Mutating a nanobody against a Gammaproteobacteria stress protein

The target was a stress protein from a Gammaproteobacteria bacterium.

Target sequence: MLKHVVMIKYKPDTSEAHIQRFVQQARDMFGQIPELLEIEVGRDVVEESRSWHVVLLTRFDDAPALRRYQGHPVHEALMVFNGPFVESVAVVDYPLPDYGRAD

Starting nanobody, numbered sequentially along the chain: QVQLVESGGGLVQPGGSLRLSCAASGFTVNRYLIGWYRQAPGKQRELVARFVNEFFISYADSVKGRFTISGDNAKNTVYLQMNSLKPEDTAVYYCNAYRLGLGRGLEEENYWGQGTQVTVSS

Structure prediction before any mutation:
């Protein structure tokens, strides 16, 4: 199992409506992309100077499944929609330990 | 009027480098999925690289580590830097701009450039 975690920092002039639309469209990928086994999309509410704006927590069978998800037309359309508003992206991909997940 | 214009092709020796440019007019490249494709004689057109922005880029396995795609929004241009060129990279290279609308009304925009020839020969 592979966990794919994405954090997004938006440009200062990004509208609330855009961010809300992205969050909803990201959640709606679930059920449209077979490789996407789990998705959680969160918005920051603490708003510190180090805070970014949105996080996606996703799960896949393996790295090849993640690559198929990234190339899926639904995911690509979302990336095109979001791209002009993004200032920064950070990503961490890590394997899920069997004993850690089972517990 | 919508146009994509490729440039930067030419003749180069194996191991050499070229930089291709894809300049757009009539639309803004950062609102599209940009692709570089190539077609060698007698073969089907194949994907080389995809670009949305510096955070969403992918490459064909055959060019990974040798080719780099990048964008310059101020010039409305996408580049393909091709290093360590091989004879099998010989092809016409095409730029593509693609956008699929979100939601139910599947509005699709798909634009192609004229192509630029790359020849790698000893």
């Amino acid at each position: 199992m592979l966990k794919h975690v994405v954090m997004i920092k938006y440009k200062p002039d990004t509208s609330e409506a855009h961010i809300q639309r992205f969050v909803q469209q990201a959640r709606d990928m679930f059920g449209q992309i077979p490789e996407l086994l789990e998705i959680e999309v969160g918005r920051d509410v603490v708003e510190e100077s180090r805070s970014w704006h949105v996080v996606l927590l996703t799960r896949f069978d393996d790295a090849p499944a993640l690559r198929r998800y990234q190339g899926h037309p639904v995911h690509e359309a979302l990336m095109v929609f979001n791209g002009p508003f993004v200032e920064s992206v950070a990503v961490v991909d890590y394997p899920l330990p069997d004993y850690g997940r089972a517990d | 009027q919508v146009q994509l214009v490729e440039s930067g092709g030419g003749l180069v020796q194996p191991g050499g480098s070229l930089r291709l440019s894809c300049a757009a007019s009539g639309f803004t490249v950062n609102r599209y999925l940009i692709g570089w494709y190539r077609q060698a004689p007698g073969k089907q057109r194949e994907l080389v690289a995809r670009f949305v922005n510096e955070f969403f880029i992918s490459y064909a396995d055959s060019v990974k580590g040798r080719f780099t795609i990048s964008g310059d929004n101020a010039k409305n241009t996408v580049y393909l830097q091709m290093n360590s060129l091989k004879p099998e990279d010989t092809a016409v290279y095409y730029c593509n701009a693609y956008r699929l609308g979100l939601g139910r009304g599947l509005e699709e925009e798909n634009y192609w450039g004229q192509g630029t020839q790359v020849t790698v020969s000893s």

Every structure and every effect on binding here was computed rather than measured, with outcomes reflecting how a structure prediction model rated the interface.

Trial 1. Tyrosine in place of the binder's Phe56, in CDR2, ranked far worse than the starting design, which served as the baseline. Phe56 had packed against the target's helical residues Gln70, His75, Glu76 and Met79, whereas the mutant could not be placed with confidence. Tyrosine adds only a hydroxyl, so this site may have had little room for a polar group at the ring's tip.

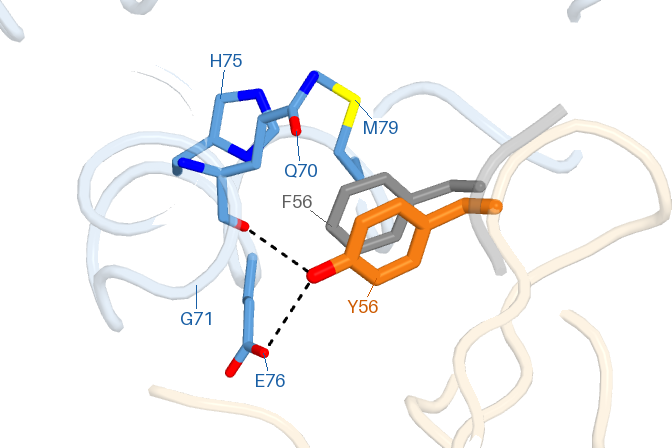
Tyrosine in place of Phe56, with the old side chain gray, the new one orange, and target residues Gln70, Gly71, His75, Glu76 and Met79 blue. Throughout, dashed lines are the polar contacts of just the one model drawn; only those that persist from model to model count as bonds in the text.

Trial 2. Isoleucine in place of the neighbouring Phe55 gave a large predicted loss. The phenylalanine had lain along target residues Val86, Glu87, Ser88 and Val89, where a loop runs into a strand, and no reliable pose emerged without it. Isoleucine is also hydrophobic, which suggested that the broad, flat shape of the ring mattered.

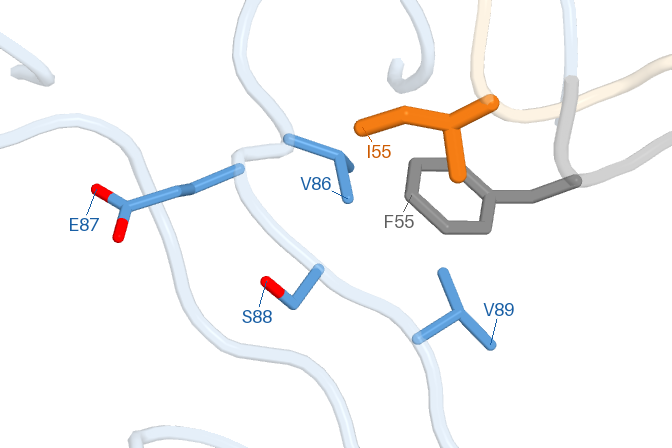
Isoleucine in place of Phe55, beside target residues Val86, Glu87, Ser88 and Val89.

Trial 3. With valine in place of Phe56, the binder was far inferior by the score, and its position on the target became uncertain. Valine kept the site nonpolar, but it was probably too short to span the surface between the target's Gln70 and Met79 as the ring had.

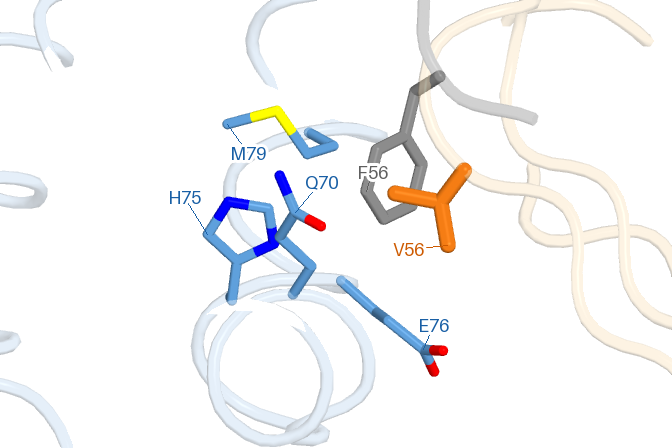
Valine in place of Phe56, near target residues Gln70, His75, Glu76 and Met79.

Trial 4. Threonine in place of Arg31, in CDR1, ranked far worse. The arginine had rested against the target's Pro84, and the mutant gave no trustworthy complex. The long hydrocarbon stem of arginine can cover a proline ring, and a short, branched threonine may have lacked the reach.

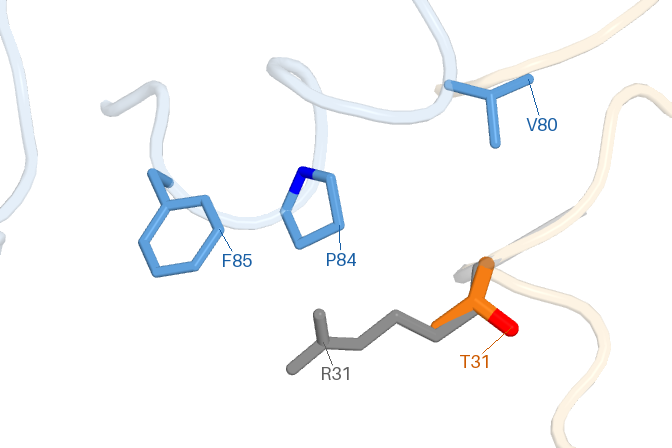
Threonine in place of Arg31, with target residues Val80, Pro84 and Phe85.

Trial 5. Aspartate in place of Phe55, together with asparagine in place of Phe56, brought a large predicted loss. These binder rings had covered the target's Val86 to Val89 stretch and the helical patch around Met79, and no convincing pose remained. Small polar side chains are costly to remove from water and presumably offered little packing in return.

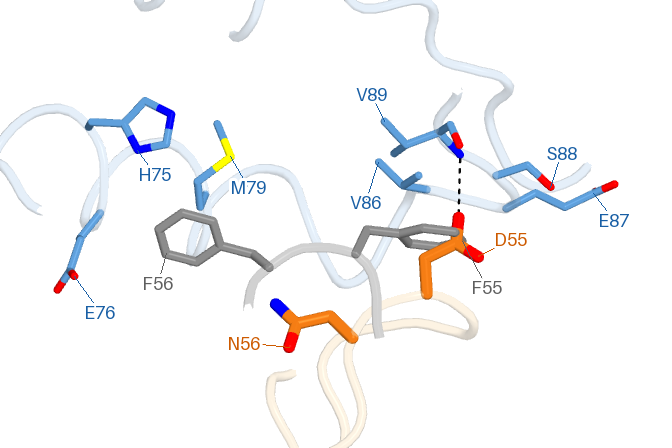
Aspartate and asparagine in place of Phe55 and Phe56, with target residues His75, Glu76, Met79 and Val86 to Val89.

Trial 6. Methionine in place of Asn30 and isoleucine in place of Arg31 in CDR1, plus leucine in place of Arg99 in CDR3, ranked far worse. Asn30 had grazed the target's Pro84, Arg31 had packed against it, and Arg99 had leaned on the target's Val80. Although all the replacements were more hydrophobic, the variant could not be docked reliably, and the blame could not be divided among them.

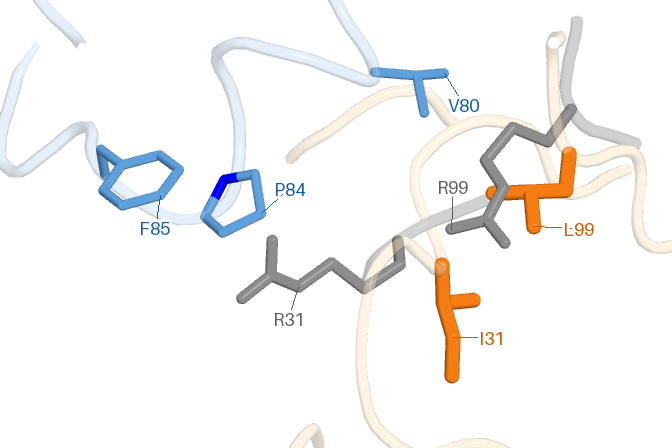
Isoleucine and leucine in place of Arg31 and Arg99, overlaid on the baseline pose near target residues Val80, Pro84 and Phe85.

Trial 7. A binder with serine in place of Arg31 and glycine in place of both Leu33 and Leu100 was far inferior by the score. Arg31 had covered the target's Pro84, while Leu33 in CDR1 had brushed the target's Glu76 and Val80, and Leu100 in CDR3 its Ala77. No dependable pose was found, perhaps because the mutations both removed packing surface and loosened the loops.

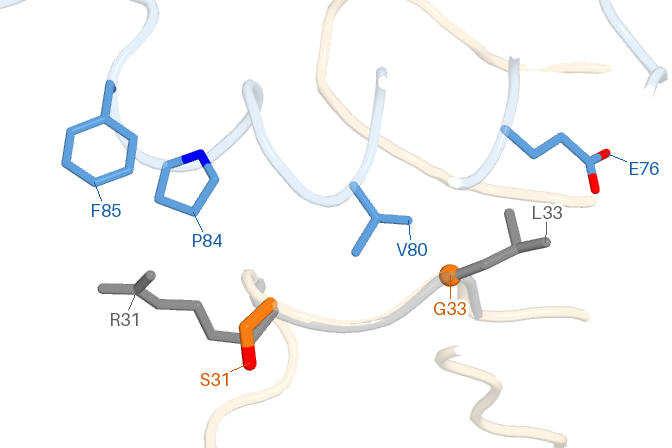
Serine and glycine in place of Arg31 and Leu33, overlaid on the baseline pose with target residues Glu76, Val80, Pro84 and Phe85.

Trial 8. Isoleucine in place of Val29 in CDR1, with lysine in place of Tyr98 in CDR3, ranked better and became the baseline. Neither position touched the target consistently before or after, but other contacts shifted. The binder's Leu100 now packed against the target's Ala77, Leu102 reached its Arg21, and Gly103 made a backbone hydrogen bond to its Gln25. Meanwhile, binder residues Arg31, Phe56 and Arg99 lost their packing against target residues Pro84, Glu76 and Val80, respectively. One or both mutations probably acted indirectly by repositioning CDR3.

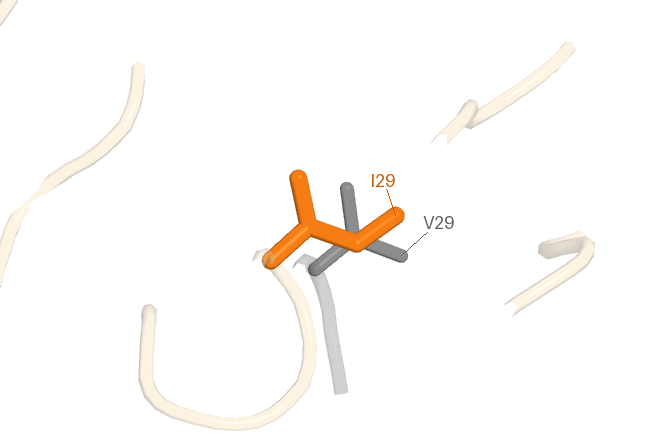
Isoleucine in place of Val29, with no target residue close enough to be drawn.

Trial 9. Leucine in place of Val52 in CDR2 and glutamine in place of Leu102 in CDR3 produced a large predicted loss against the new baseline. Val52 had contacted the target's Met79 and Val80, and Leu102 had nestled among its Arg21, Gln25, Leu78 and Phe81. The variant had no well-defined pose. A polar amide plausibly suited the target's Leu78 and Phe81 poorly, though this trial did not separate the mutations.

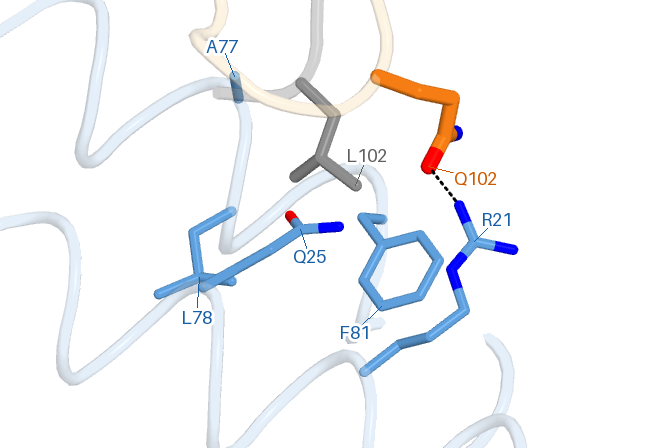
Glutamine in place of Leu102, among target residues Arg21, Gln25, Ala77, Leu78 and Phe81.

Trial 10. Alanine in place of the binder's Leu33 ranked worse. The leucine had only skimmed the target's Glu76 and Val80, whereas the alanine packed against Glu76. The binder's Val52 traded the target's Val80 for Glu76, Leu102 traded its Arg21 for Ala77, and Leu100 lost its hold on Ala77. On this baseline, the smaller side chain seemed to let the interface slip into a less favorable arrangement.

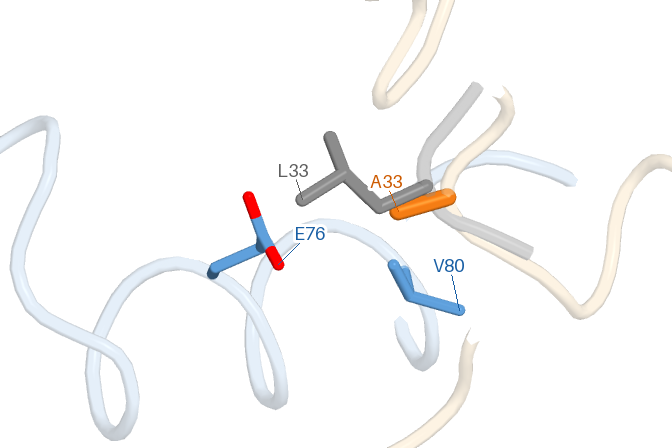
Alanine in place of Leu33, beside target residues Glu76 and Val80.

Trial 11. Leucine in place of Asn30, combined with glutamate in place of Phe55, left the binder far inferior by the score and without a credible pose. Asn30 had made only glancing contact with the target's Val80 and Pro84. The glutamate was the likelier cause, since it removed the ring from the target's Val86 to Val89 stretch and would have put a negative charge near its Glu87.

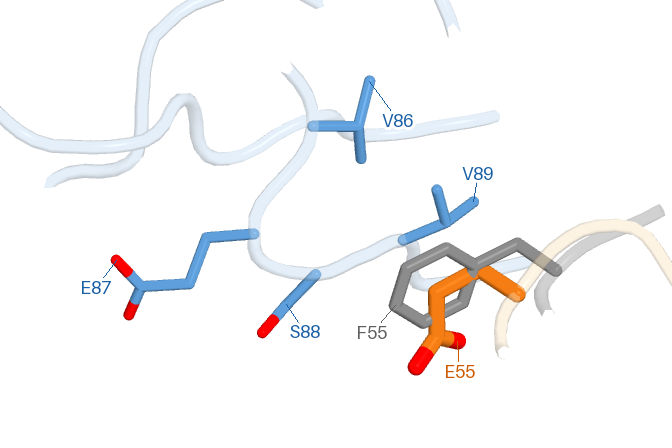
Glutamate in place of Phe55, along target residues Val86 to Val89.

Trial 12. Leucine in place of Tyr32 in CDR1 and glutamine in place of Asn53 in CDR2 ranked far worse. Tyr32 had lightly touched the target's Val80, and Asn53 its Met79 and Gly83. The variant could not be positioned with any certainty, a result those faint contacts did not explain.

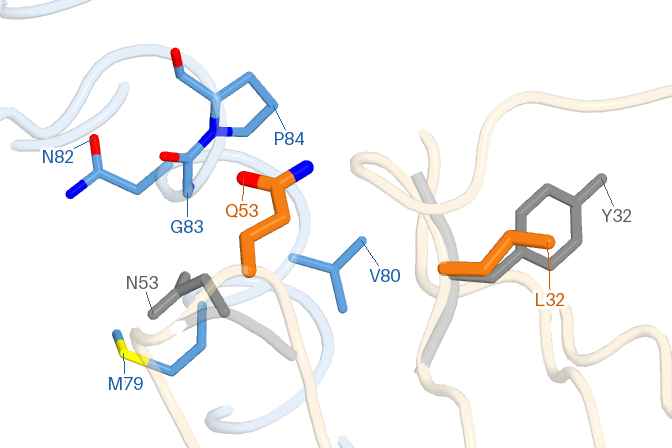
Glutamine and leucine in place of Asn53 and Tyr32, overlaid on the baseline pose with target residues Met79, Val80, Asn82, Gly83 and Pro84.

Trial 13. Tyrosine in place of both Phe55 and Leu102 in the binder gave a large predicted loss. Phe55 had lain along the target's Val86 to Val89, and Leu102 against the patch containing its Leu78 and Phe81. The new complex was too uncertain to read contacts from. Either site may have been unable to accommodate a hydroxyl, and position 102 also had to take a bulkier side chain.

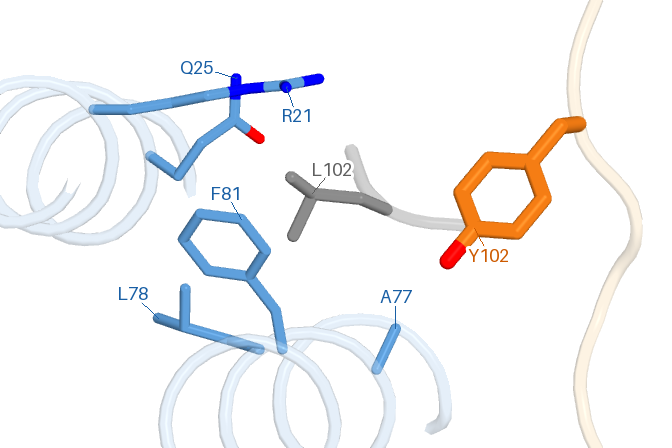
Tyrosine in place of Leu102, overlaid on the baseline pose with target residues Arg21, Gln25, Ala77, Leu78 and Phe81.

Trial 14. In CDR3, lysine in place of Leu100, threonine in place of Gly103 and lysine in place of Arg104 together ranked far worse, leaving no reliable pose. Leu100 had covered the target's Pro73, Glu76 and Ala77, Gly103 had made backbone hydrogen bonds to its Gln25 and Gln32, and Arg104 had grazed its Gln32 and Val74. Charging a packing position or restricting the glycine's backbone could each have accounted for the loss.

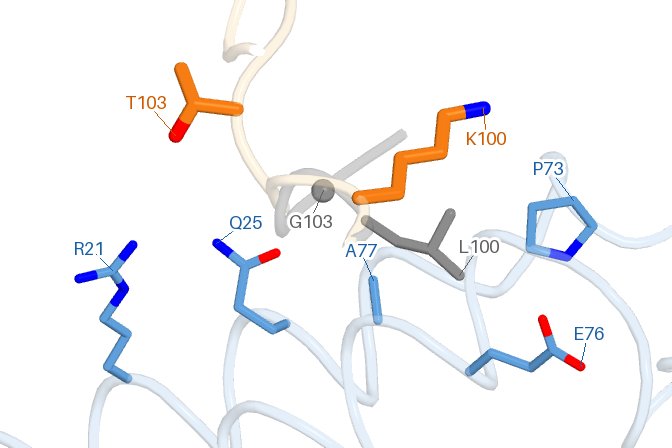
Lysine and threonine in place of Leu100 and Gly103, with target residues Arg21, Gln25, Pro73, Glu76 and Ala77.

Trial 15. Methionine in place of Tyr32, lysine in place of Arg50 and leucine in place of Val52 gave a predicted gain, and all three entered the baseline. The binder's Met32 brushed the target's Val80 as tyrosine had, and Lys50 in CDR2 kept the salt bridge to the target's Glu76. The longer Leu52 retained the target's Met79 and Val80 and extended to Glu76. That added packing may have helped, although no mutation was isolated. Its presence here also pointed toward Gln102 as the binder's problem in trial 9.

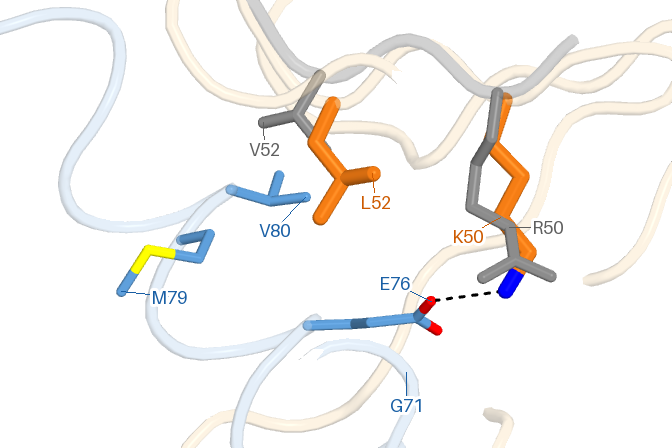
Leucine and lysine in place of Val52 and Arg50, with target residues Gly71, Glu76, Met79 and Val80.

Trial 16. With isoleucine in place of Leu52, tyrosine in place of Phe56 and aspartate in place of Gly105, the binder was inferior by the score. Ile52 no longer reached the target's Glu76, and Tyr56 kept its Met79 but lost Gln70 and His75. Asp105 in CDR3 gave up the glycine's light contact with the target's Pro73, Val74 and Ala77. The binder's Asn53 also lost a hydrogen bond to the target's Met79 backbone and its packing against Gly83, while Leu100 left the target's Pro73 and Leu102 gained its Ala77. The pattern suggested a poorer fit for CDR2, consistent with trial 1.

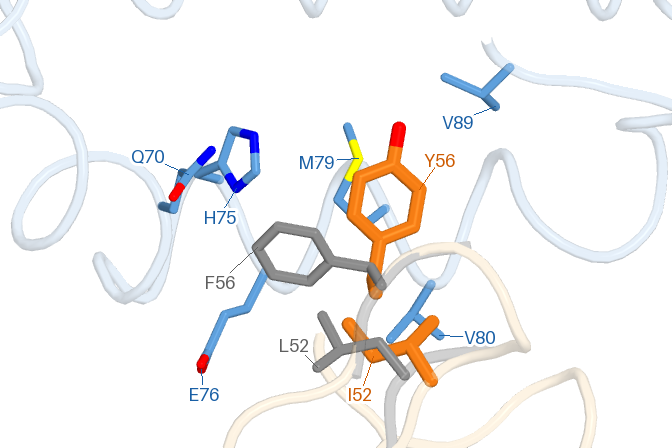
Isoleucine and tyrosine in place of Leu52 and Phe56, with target residues Gln70, His75, Glu76, Met79, Val80 and Val89.

Trial 17. Alanine in place of Leu33, now on the baseline from trial 15, ranked far better and was carried forward. The leucine had skimmed the target's Glu76 and Val80, and the alanine skimmed only Val80. The binder's Lys50 now packed against Glu76 as well as forming the salt bridge, so trimming position 33 probably made room for it. The same mutation had ranked worse in trial 10, which meant its value depended on one or more of the binder's Met32, Lys50 and Leu52.

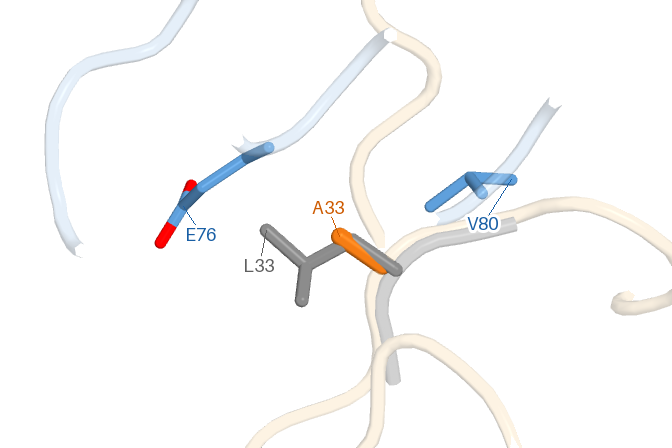
Alanine in place of Leu33, shown with target residues Glu76 and Val80.

Trial 18. Leucine in place of Ala33, with tyrosine in place of Gly103, caused a large predicted loss. The restored leucine packed against the target's Glu76, while the binder's Lys50 and Leu52 stopped doing so and Asn53 lost its hydrogen bond to the target's Met79 backbone. Tyr103 merely grazed the target's Arg21 and Gln25, without the glycine's backbone hydrogen bonds. Undoing trial 17 could alone have explained a large drop, so the tyrosine's share remained unclear.

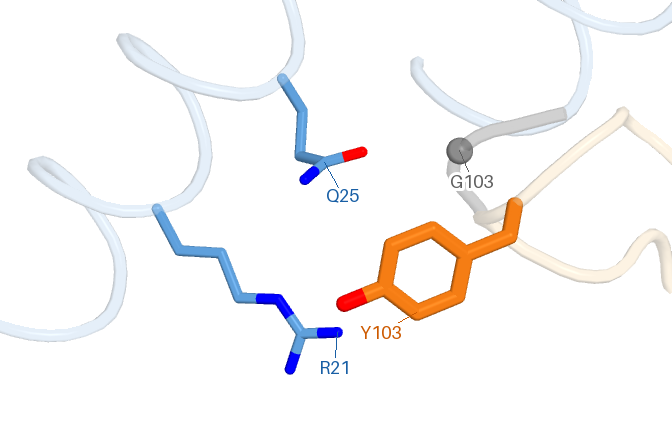
Tyrosine in place of Gly103, near target residues Arg21 and Gln25.

The best design came from trial 17 and ranked far better than the start. It carried Ile29 and Lys98 from trial 8, Met32, Lys50 and Leu52 from trial 15, and Ala33, and its interface was predicted with confidence.

Final sequence: QVQLVESGGGLVQPGGSLRLSCAASGFTINRMAIGWYRQAPGKQRELVAKFLNEFFISYADSVKGRFTISGDNAKNTVYLQMNSLKPEDTAVYYCNAKRLGLGRGLEEENYWGQGTQVTVSS

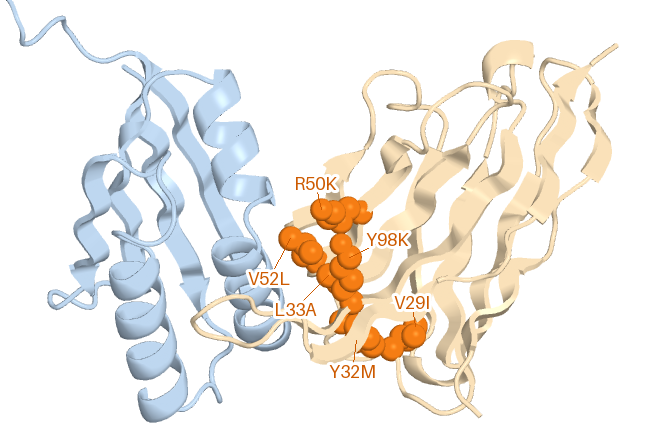
The whole final complex, with the target pale blue, the binder pale orange, and side chains that differ from the start as orange spheres.

Overall, the predictions favored a binder that laid nonpolar side chains over the target's helical surface from Gln70 to Phe81 and its nearby strand. In CDR2, that meant phenylalanine at 55 against the target's Val86 to Val89, and phenylalanine at 56 against its Gln70, His75 and Met79. Around the target's Glu76, the favored combination was lysine at 50 for the salt bridge, leucine at 52 for packing that extended over Met79 and Val80, and a small alanine at 33. The binder's Asn53 added a hydrogen bond to the target's Met79 backbone, and Arg31 again rested on its Pro84.

In CDR3, the predictions favored leucine at 100 against the target's Ala77, leucine at 102 among its Arg21, Gln25, Leu78 and Phe81, and glycine at 103 for backbone hydrogen bonds to its Gln25 and Gln32.

The clearest things to avoid were replacing either of the binder's CDR2 phenylalanines, even with tyrosine, and shortening its Arg31. Polar side chains at binder positions 100 and 102, and larger ones at 103, were also disfavored, though they were tested only alongside other mutations. Alanine at 33 was disfavored while the binder still had Tyr32, Arg50 and Val52, so the predictions favored choosing those positions as a group.